Mutating an antibody Fv against a Clostridium winged helix-turn-helix protein

The target was a winged helix-turn-helix domain-containing protein from Clostridium, possibly a single domain of it: MGQCERVLQYIKDFGSINPAQAFLDLGCYRLGARIYDLRHKHGYSIKKTTISAKNRYGEAVSYAEYRLEDNNAE

The starting Fv, numbered sequentially along VH and VL: VH: QVQLLQGGAGLLKPSETLSLTCAVYGGSVSDYEWSWIRQPPGKGLEWIGEIDEDEIARYNPSLESRISISVDTSKNQVFLRVRFVTAADTAVYFCSGMGTRPTGPPLGLIWGQGTMVTVSS VL: DIVMTQSPLSLPVTPGEPASISCRSSQSLEESPGMIYLVWYLQKPGQAPHLLIYLASIRESGVPGRFSGSGSGTDFTLKISRVEVEDVGVYYCMQDVEVLLTFGQGTKLEIK

This is the structural model for those sequences.
């Protein structure tokens, strides 16, 4: 199963994916490149959102999060 | 351990097509994302393009109209073609692989030995 | 395109002394905490480049502990705590956050 297929299935199974999840859960190092292919080679509508949060030390962090946004693709 | 052996013609005339091969030993071509990178003599590295395990290729926009990268799984090989070469295409050309499996970090960026390509003036 | 700028471009050193190489990107290479898409390569004379560090700070297997990478955002550093003669060559930073991979100009480390 290729990286694009793994990423797409992950989004369908869990609602979203971020770069750390892709790397740790799927072995997909360059999530942005896979999202590019899903958008431009496979035609999926995928929204990128920057999530702001605090880490366990109270420090502000932000990360990219990707979701499917075309019609009930879940 | 995966090893890469490069082949292909090293001396070309202007307007010819550069054709290079990268043979994969000790692993499957389908387990890696493959890149081609070139280095003009005495200069830095330039990424040419890549092809993933689903055979989807992506190219440097500056070269895109002249480039094709492909894979032959039956021969376990990766190919680079650069059409309509000029002296500016003179460089050492490297193939390089990055693993795509879900286990472990994205290590195993492995490089071929490089192929010197000279385009006569 | 993300422009990668290295300094210095030439770095003469005495064996046993430390060395430091800077890399700056035109935009942030951090997509998530701990996912900082900065890579360091060494190209020894007559050889293909080989991976030293990925994700800004993770040393590749087999790379000596005297090499360390640091930085975040747009500013990155490769350090060699004690330069050995075998460390000569050209060091490249690269970003792999975007589809289009781009390299720094290279830093030639040589023994003076």
């Amino acid at each position: 199963m290729g990286q694009c297929e793994r990423v797409l299935q992950y989004i369908k199974d869990f609602g979203s994916i971020n770069p750390a999840q892709a790397f740790l859960d799927l072995g997909c190092y360059r999530l942005g490149a896979r999202i590019y292919d899903l958008r431009h080679k496979h035609g999926y509508s995928i929204k990128k959102t920057t999530i702001s949060a605090k880490n366990r030390y109270g420090e502000a962090v932000s990360y990219a999060e990707y979701r499917l946004e075309d019609n009930n693709a879940e | 351990q995966v090893q890469l052996l490069q082949g292909g013609a090293g001396l070309l005339k202007p307007s010819e097509t550069l054709s290079l091969t990268c043979a994969v030993y000790g692993g499957s071509v389908s387990d890696y994302e493959w890149s081609w990178i070139r280095q003009p003599p005495g200069k830095g590295l330039e990424w040419i393009g890549e092809i993933d395990e689903d055979e989807i290729a992506r190219y440097n926009p500056s070269l895109e109209s002249r480039i094709s990268i492909s894979v032959d799984t039956s021969k376990n090989q990766v190919f680079l073609r650069v059409r309509f070469v000029t002296a500016a295409d003179t460089a050492v050309y490297f193939c390089s692989g990055m693993g795509t499996r879900p286990t472990g970090p994205p290590l195993g960026l492995i490089w071929g030995q490089g192929t010197m390509v000279t385009v006569s003036s | 395109d993300i422009v990668m700028t290295q300094s210095p471009l030439s770095l003469p050193v005495t064996p046993g002394e430390p060395a430091s190489i800077s890399c700056r990107s035109s935009q942030s290479l951090e997509e998530s905490p701990g996912m900082i898409y900065l890579v360091w390569y060494l190209q020894k004379p007559g050889q293909a480049p080989h991976l030293l560090i990925y994700l800004a700070s993770i040393r590749e297997s087999g790379v000596p502990g005297r090499f360390s990478g640091s930085g975040s955002g747009t500013d990155f550093t490769l350090k060699i705590s004690r330069v050995e003669v075998e460390d000569v060559g050209v060091y490249y930073c690269m970003q792999d956050v975007e589809v289009l991979l781009t390299f720094g100009q290279g830093t030639k480390l040589e023994i003076k």

All structures and effects on binding were computed predictions, not measurements.

Round 1 changed VH Thr100 to Val and VL Glu60 to Ala. Benchmarked against the starting parent, the variant ranked higher for predicted binding and replaced it. In CDR-H3, Thr100 had packed on target Gln3 and made a backbone hydrogen bond to Arg6, whereas Val only grazed Arg6. VL position 60 made no steady contact either way, so the contacts did not explain the gain.

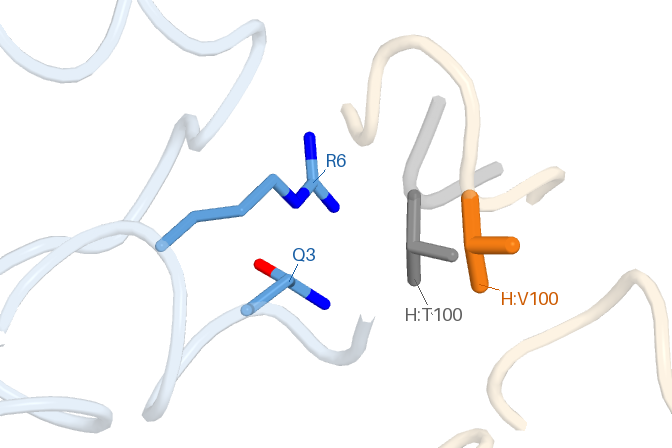
VH Thr100 to Val near target Gln3 and Arg6, with the old side chain gray, the new one orange and target residues blue. Each close-up shows one of several predicted models, with close polar atoms joined by dashes; the discussion ignores those that don't recur across predictions.

Under round 2's mutations, VH Glu50 to Tyr and VL Glu98 to Leu, predicted binding was far worse, and the parent stayed. Glu50 had formed a salt bridge with target Arg30, which the backbone of Glu98 also hydrogen-bonded. The variant could not be placed reliably, but removing two acids near an arginine was a plausible cause.

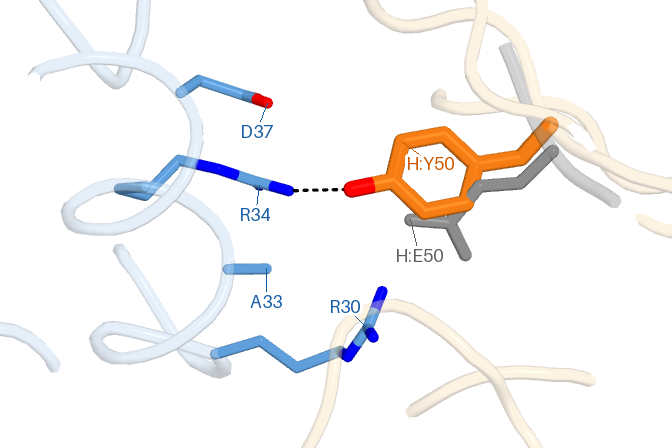
VH Glu50 to Tyr with target Arg30, Ala33, Arg34 and Asp37.

Round 3's variant, VL Glu31 to Leu, Ser32 to Ile and Pro33 to Ala, was modelled as a severely compromised binder and dropped. This CDR-L1 stretch had packed on target Pro19 and Val61, with Glu31 adding a salt bridge to Lys48 and a backbone hydrogen bond to Ala64. No trustworthy pose emerged; lost charge or altered loop shape may have contributed.

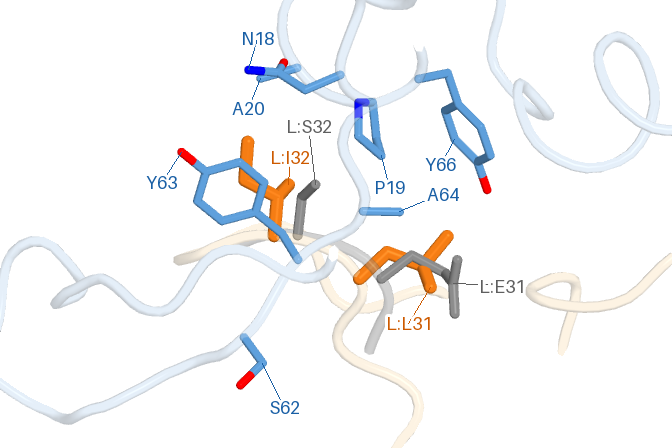
VL Glu31 to Leu and Ser32 to Ile with target Pro19, Tyr63 and Ala64.

Round 4 tried VH Glu53 to Asp and VL Leu55 to Phe, which worsened predicted binding and were discarded. Asp kept the hydrogen bonds to target Gln3 and added a salt bridge to Arg6, while Phe lay against target Phe23 and Tyr29 as Leu had. Nothing in these contacts accounted for the decline.

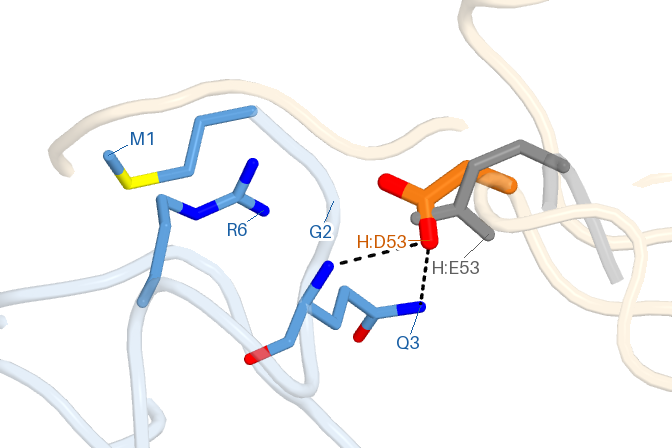
VH Glu53 to Asp with target Gly2, Gln3 and Arg6.

Round 5 changed VH Glu33 to Thr and VL Ser32 to Tyr. Against the parent, the variant ranked far lower for predicted binding, had no dependable pose and was rejected. Thr could not reproduce Glu33's salt bridge to target Arg34 and might not reach Gln3 for its hydrogen bond. Tyr may also have been too bulky where Ser touched target Pro19.

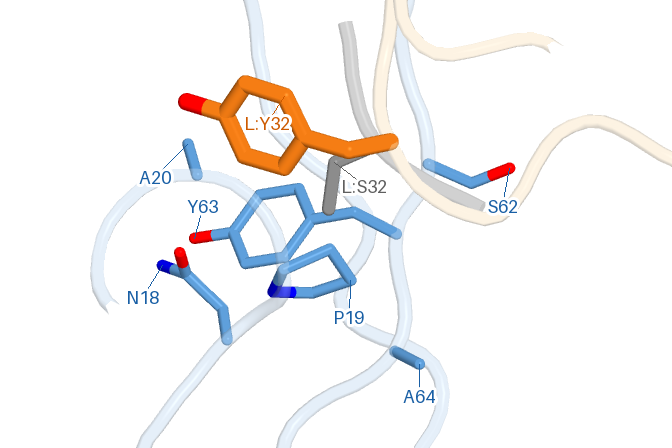
VL Ser32 to Tyr with target Pro19, Ala20 and Tyr63.

With VL Ser32 to Asp and VL Val39 to Met in round 6, expected binding was far worse, and neither was kept. The pose was uncertain. Asp may have brought unwelcome charge beside target Pro19, or the longer Met may have crowded a site where Val only brushed target Tyr29.

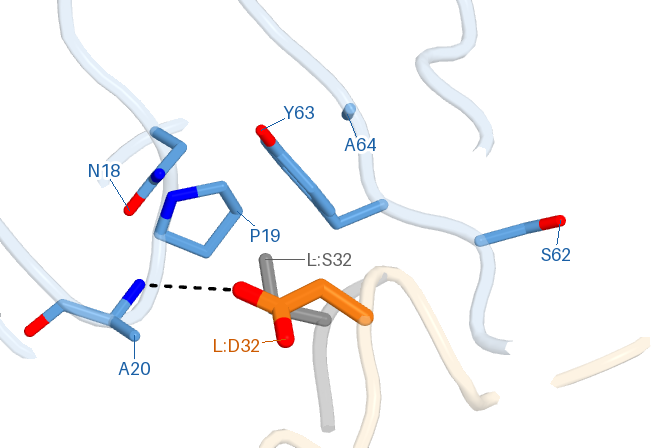
VL Ser32 to Asp with target Asn18, Pro19 and Tyr63.

Round 7's variant, VL Met35 to Leu and VL Asp96 to Tyr, came out as a much weaker predicted binder and was set aside. Met35 had covered target Pro19, Ala20 and Phe23, while Asp96 in CDR-L3 had hydrogen-bonded to Tyr29 and, through backbone, Arg30. With no credible pose, neither the branched Leu nor the large Tyr could be singled out.

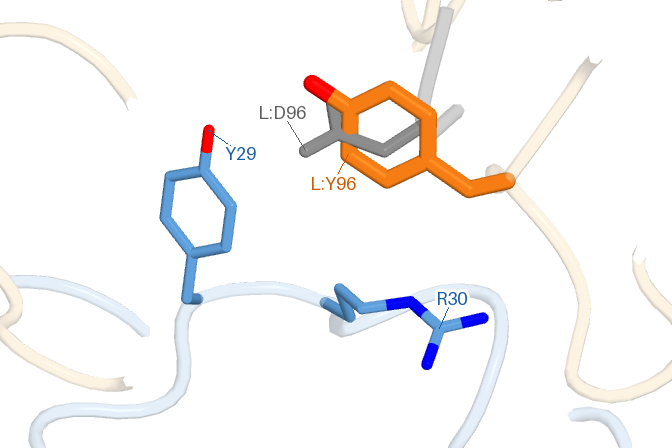
VL Asp96 to Tyr with target Tyr29 and Arg30.

Round 8 introduced VH Arg58 to Asn and VL Ser32 to Ala, which improved predicted binding and entered the parent. Arg58 had paired with target Asp37 but sat near the like-charged Arg34; neutral Asn hydrogen-bonded to Asp37 and Lys41 instead. Ala kept Ser's contact with target Pro19 and added Tyr63. Less repulsion, a snug nonpolar fit, or both could have helped.

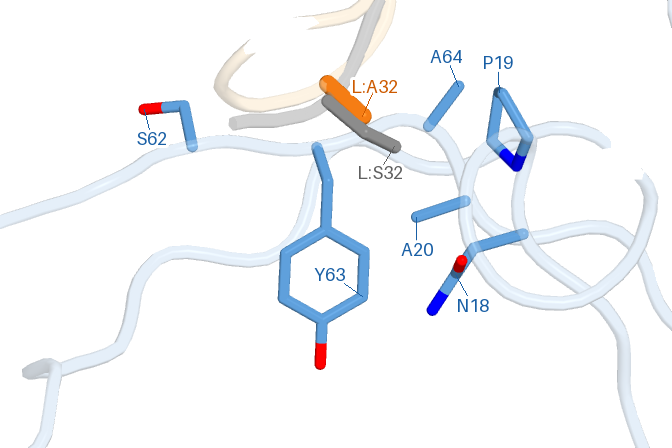
VL Ser32 to Ala with target Pro19 and Tyr63.

Round 9 changed VH Asn58 to Tyr and VL Val99 to Tyr. The variant ranked far below the parent for computed binding and was abandoned. Tyr58 packed on target Arg34 and Asp37 without Asn's hydrogen bonds. Tyr99 kept Val's contacts, including target Ala33 and Tyr36, and also reached Asp37 and Lys41. Two rings converging on this helix may have crowded it and shielded its charges from water.

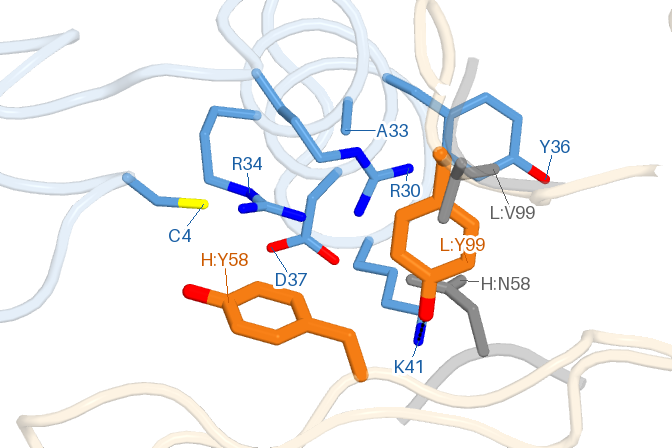
VL Val99 to Tyr and VH Asn58 to Tyr with target Ala33, Arg34, Tyr36, Asp37 and Lys41.

Under round 10's VH Glu33 to Lys, VL Leu55 to Trp and VL Glu98 to Arg, predicted binding was far worse, so the parent remained. Lys33 replaced salt bridges to target Arg30 and Arg34 with like-charge encounters, and Arg98 approached target Lys48. Repulsion probably outweighed any benefit from Trp55 touching target Phe23 as well as Tyr29.

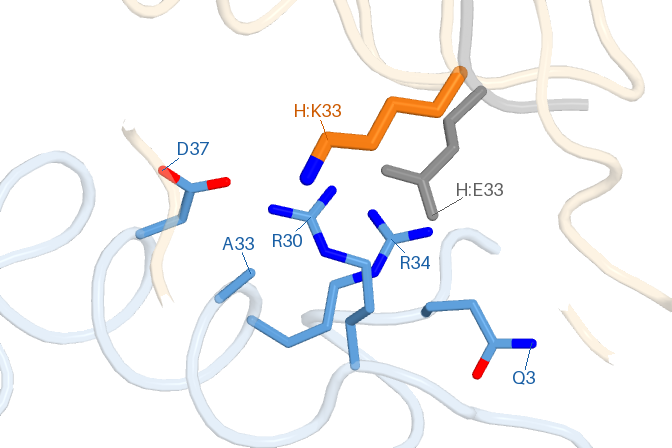
VH Glu33 to Lys with target Arg30 and Arg34.

Round 11's variant, VH Glu53 to Asp, VH Ala57 to Thr and VL Leu101 to Glu, behaved as an improved binder in the model and became the parent. Leu101 had hardly reached target Arg30, whereas Glu packed against it and formed a salt bridge. Asp53 traded a hydrogen bond to target Gln3 for a salt bridge to Arg6, and Thr57 preserved a backbone bond to Lys41. Charge pairing likely helped, though Asp53 had also appeared in round 4's rejected pair.

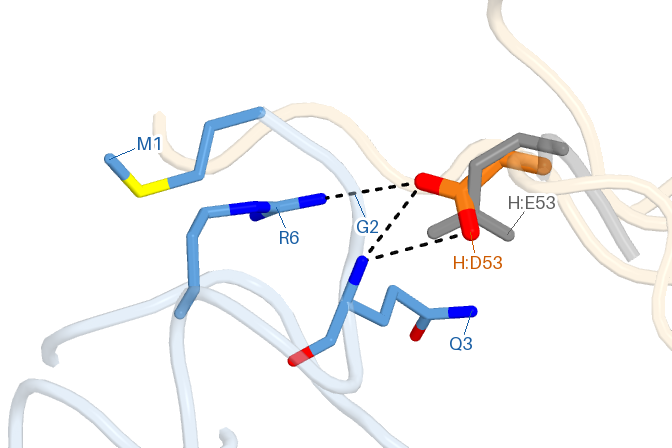
VH Glu53 to Asp with target Met1, Gly2, Gln3 and Arg6.

Round 12 tried VH Asp53 to Ile, VH Pro106 to Leu and VH Leu107 to Asp, which weakened expected binding and were not retained. Ile53 lost the polar links to target Gln3 and Arg6, touching only Gly2. Asp107 gave up Leu's packing on target Tyr29, although Leu106 now reached that ring. Both losses suggested mismatched polarity.

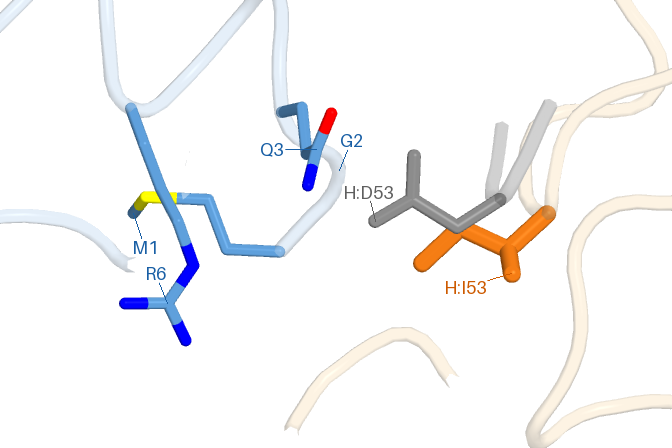
VH Asp53 to Ile with target Gly2, Gln3 and Arg6.

Round 13 changed VH Pro102 to Ile and VL Met35 to Leu. Compared with the parent, the variant ranked lower for predicted binding and was dropped. Ile102 touched target Asp25 where Pro had touched Leu26. Leu35 kept target Pro19 and Ala20 but lost Phe23, perhaps lacking methionine's flexible reach.

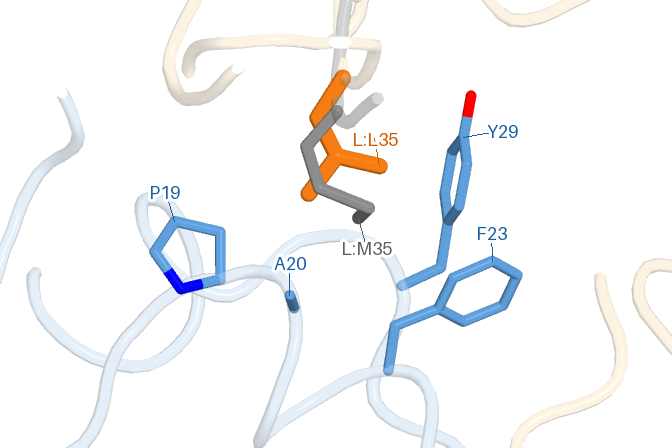
VL Met35 to Leu with target Pro19, Ala20 and Phe23.

With VH Pro102 to Val and VH Pro106 to Glu in round 14, computed binding was better, and both were carried forward. Val102 left target Leu26 to pack on Phe23 and Gly27, adding a backbone hydrogen bond to Gly27. Position 106 had no steady contact before or after. Replacing both prolines may have let CDR-H3 settle differently, since Ile102 had made no such bond.

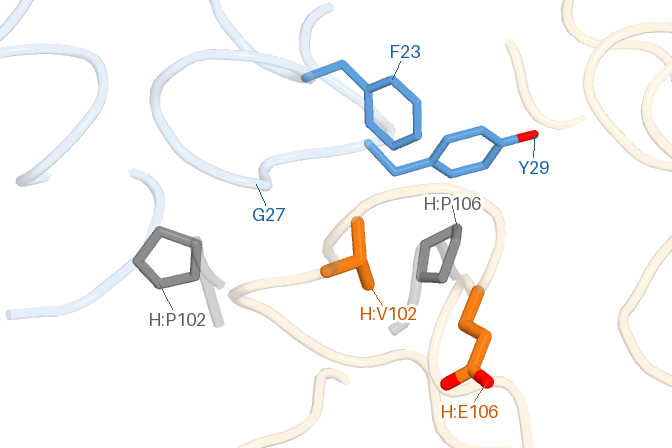
VH Pro102 to Val and Pro106 to Glu with target Phe23, Gly27 and Tyr29, the old binder laid onto the new pose.

Round 15's variant, VH Trp34 to Ile, VH Asp54 to Glu and VL Asp96 to Ser, was a compromised binder in the prediction and was rejected. Ser96 lost Asp's hold on target Tyr29, keeping only the backbone bond to Arg30. Glu54 gained hydrogen bonds to the target backbone at Cys4 and Glu5 but approached Glu5's negative charge. Position 34 had no stable target contact, so any effect there was probably indirect.

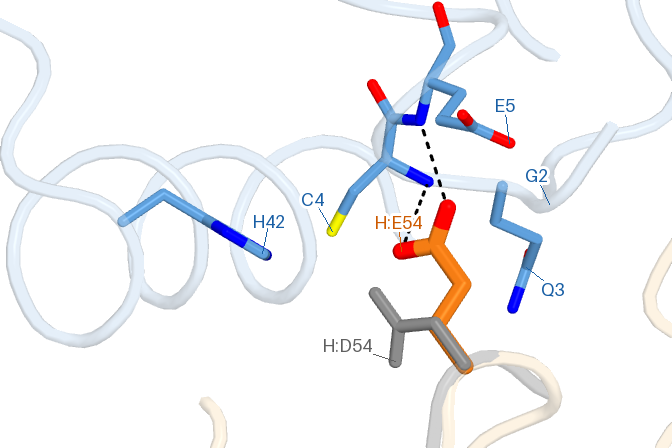
VH Asp54 to Glu with target Gly2, Cys4 and Glu5.

The best design came from round 14, with a confidently modelled interface and far better predicted binding than the start: VH: QVQLLQGGAGLLKPSETLSLTCAVYGGSVSDYEWSWIRQPPGKGLEWIGEIDDDEITNYNPSLESRISISVDTSKNQVFLRVRFVTAADTAVYFCSGMGVRVTGPELGLIWGQGTMVTVSS VL: DIVMTQSPLSLPVTPGEPASISCRSSQSLEEAPGMIYLVWYLQKPGQAPHLLIYLASIRASGVPGRFSGSGSGTDFTLKISRVEVEDVGVYYCMQDVEVLETFGQGTKLEIK

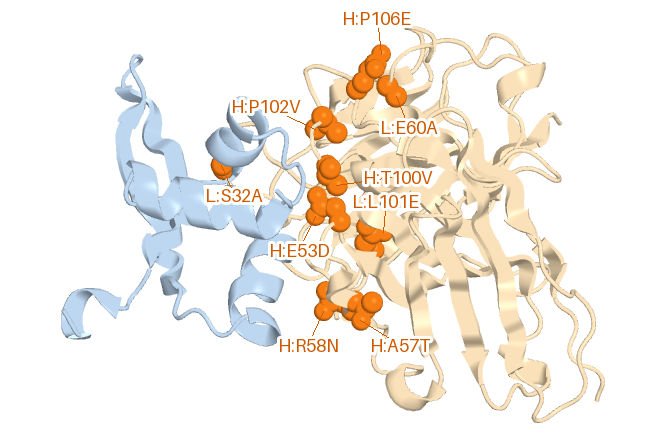
The final complex, with the target pale blue, the binder pale orange and side chains differing from the start as orange spheres.

Mutations always came in groups, so individual preferences remained inferences. Above all, the predictions favored acids around target Arg30 and Arg34, supplied by VH Glu33, Glu50 and Asp52 and VL Glu101. They also favored VL Glu31 facing target Lys48, an acid at VH 53 beside target Gln3, and neutral, polar VH Asn58 bridging target Asp37 and Lys41.

The target's Pro19, Phe23 and Tyr29 surface suited modest nonpolar side chains: VL Ala32, Met35 and Leu55, and VH Val102 and Leu107. VL Asp96 supplied a hydrogen bond to target Tyr29, and VL Val99 packed on target Ala33 and Tyr36. The predictions argued against positive charge near the target's arginines and Lys48, against stripping out the paired acids, and against new aromatic bulk, which lowered predicted binding in every combination tried.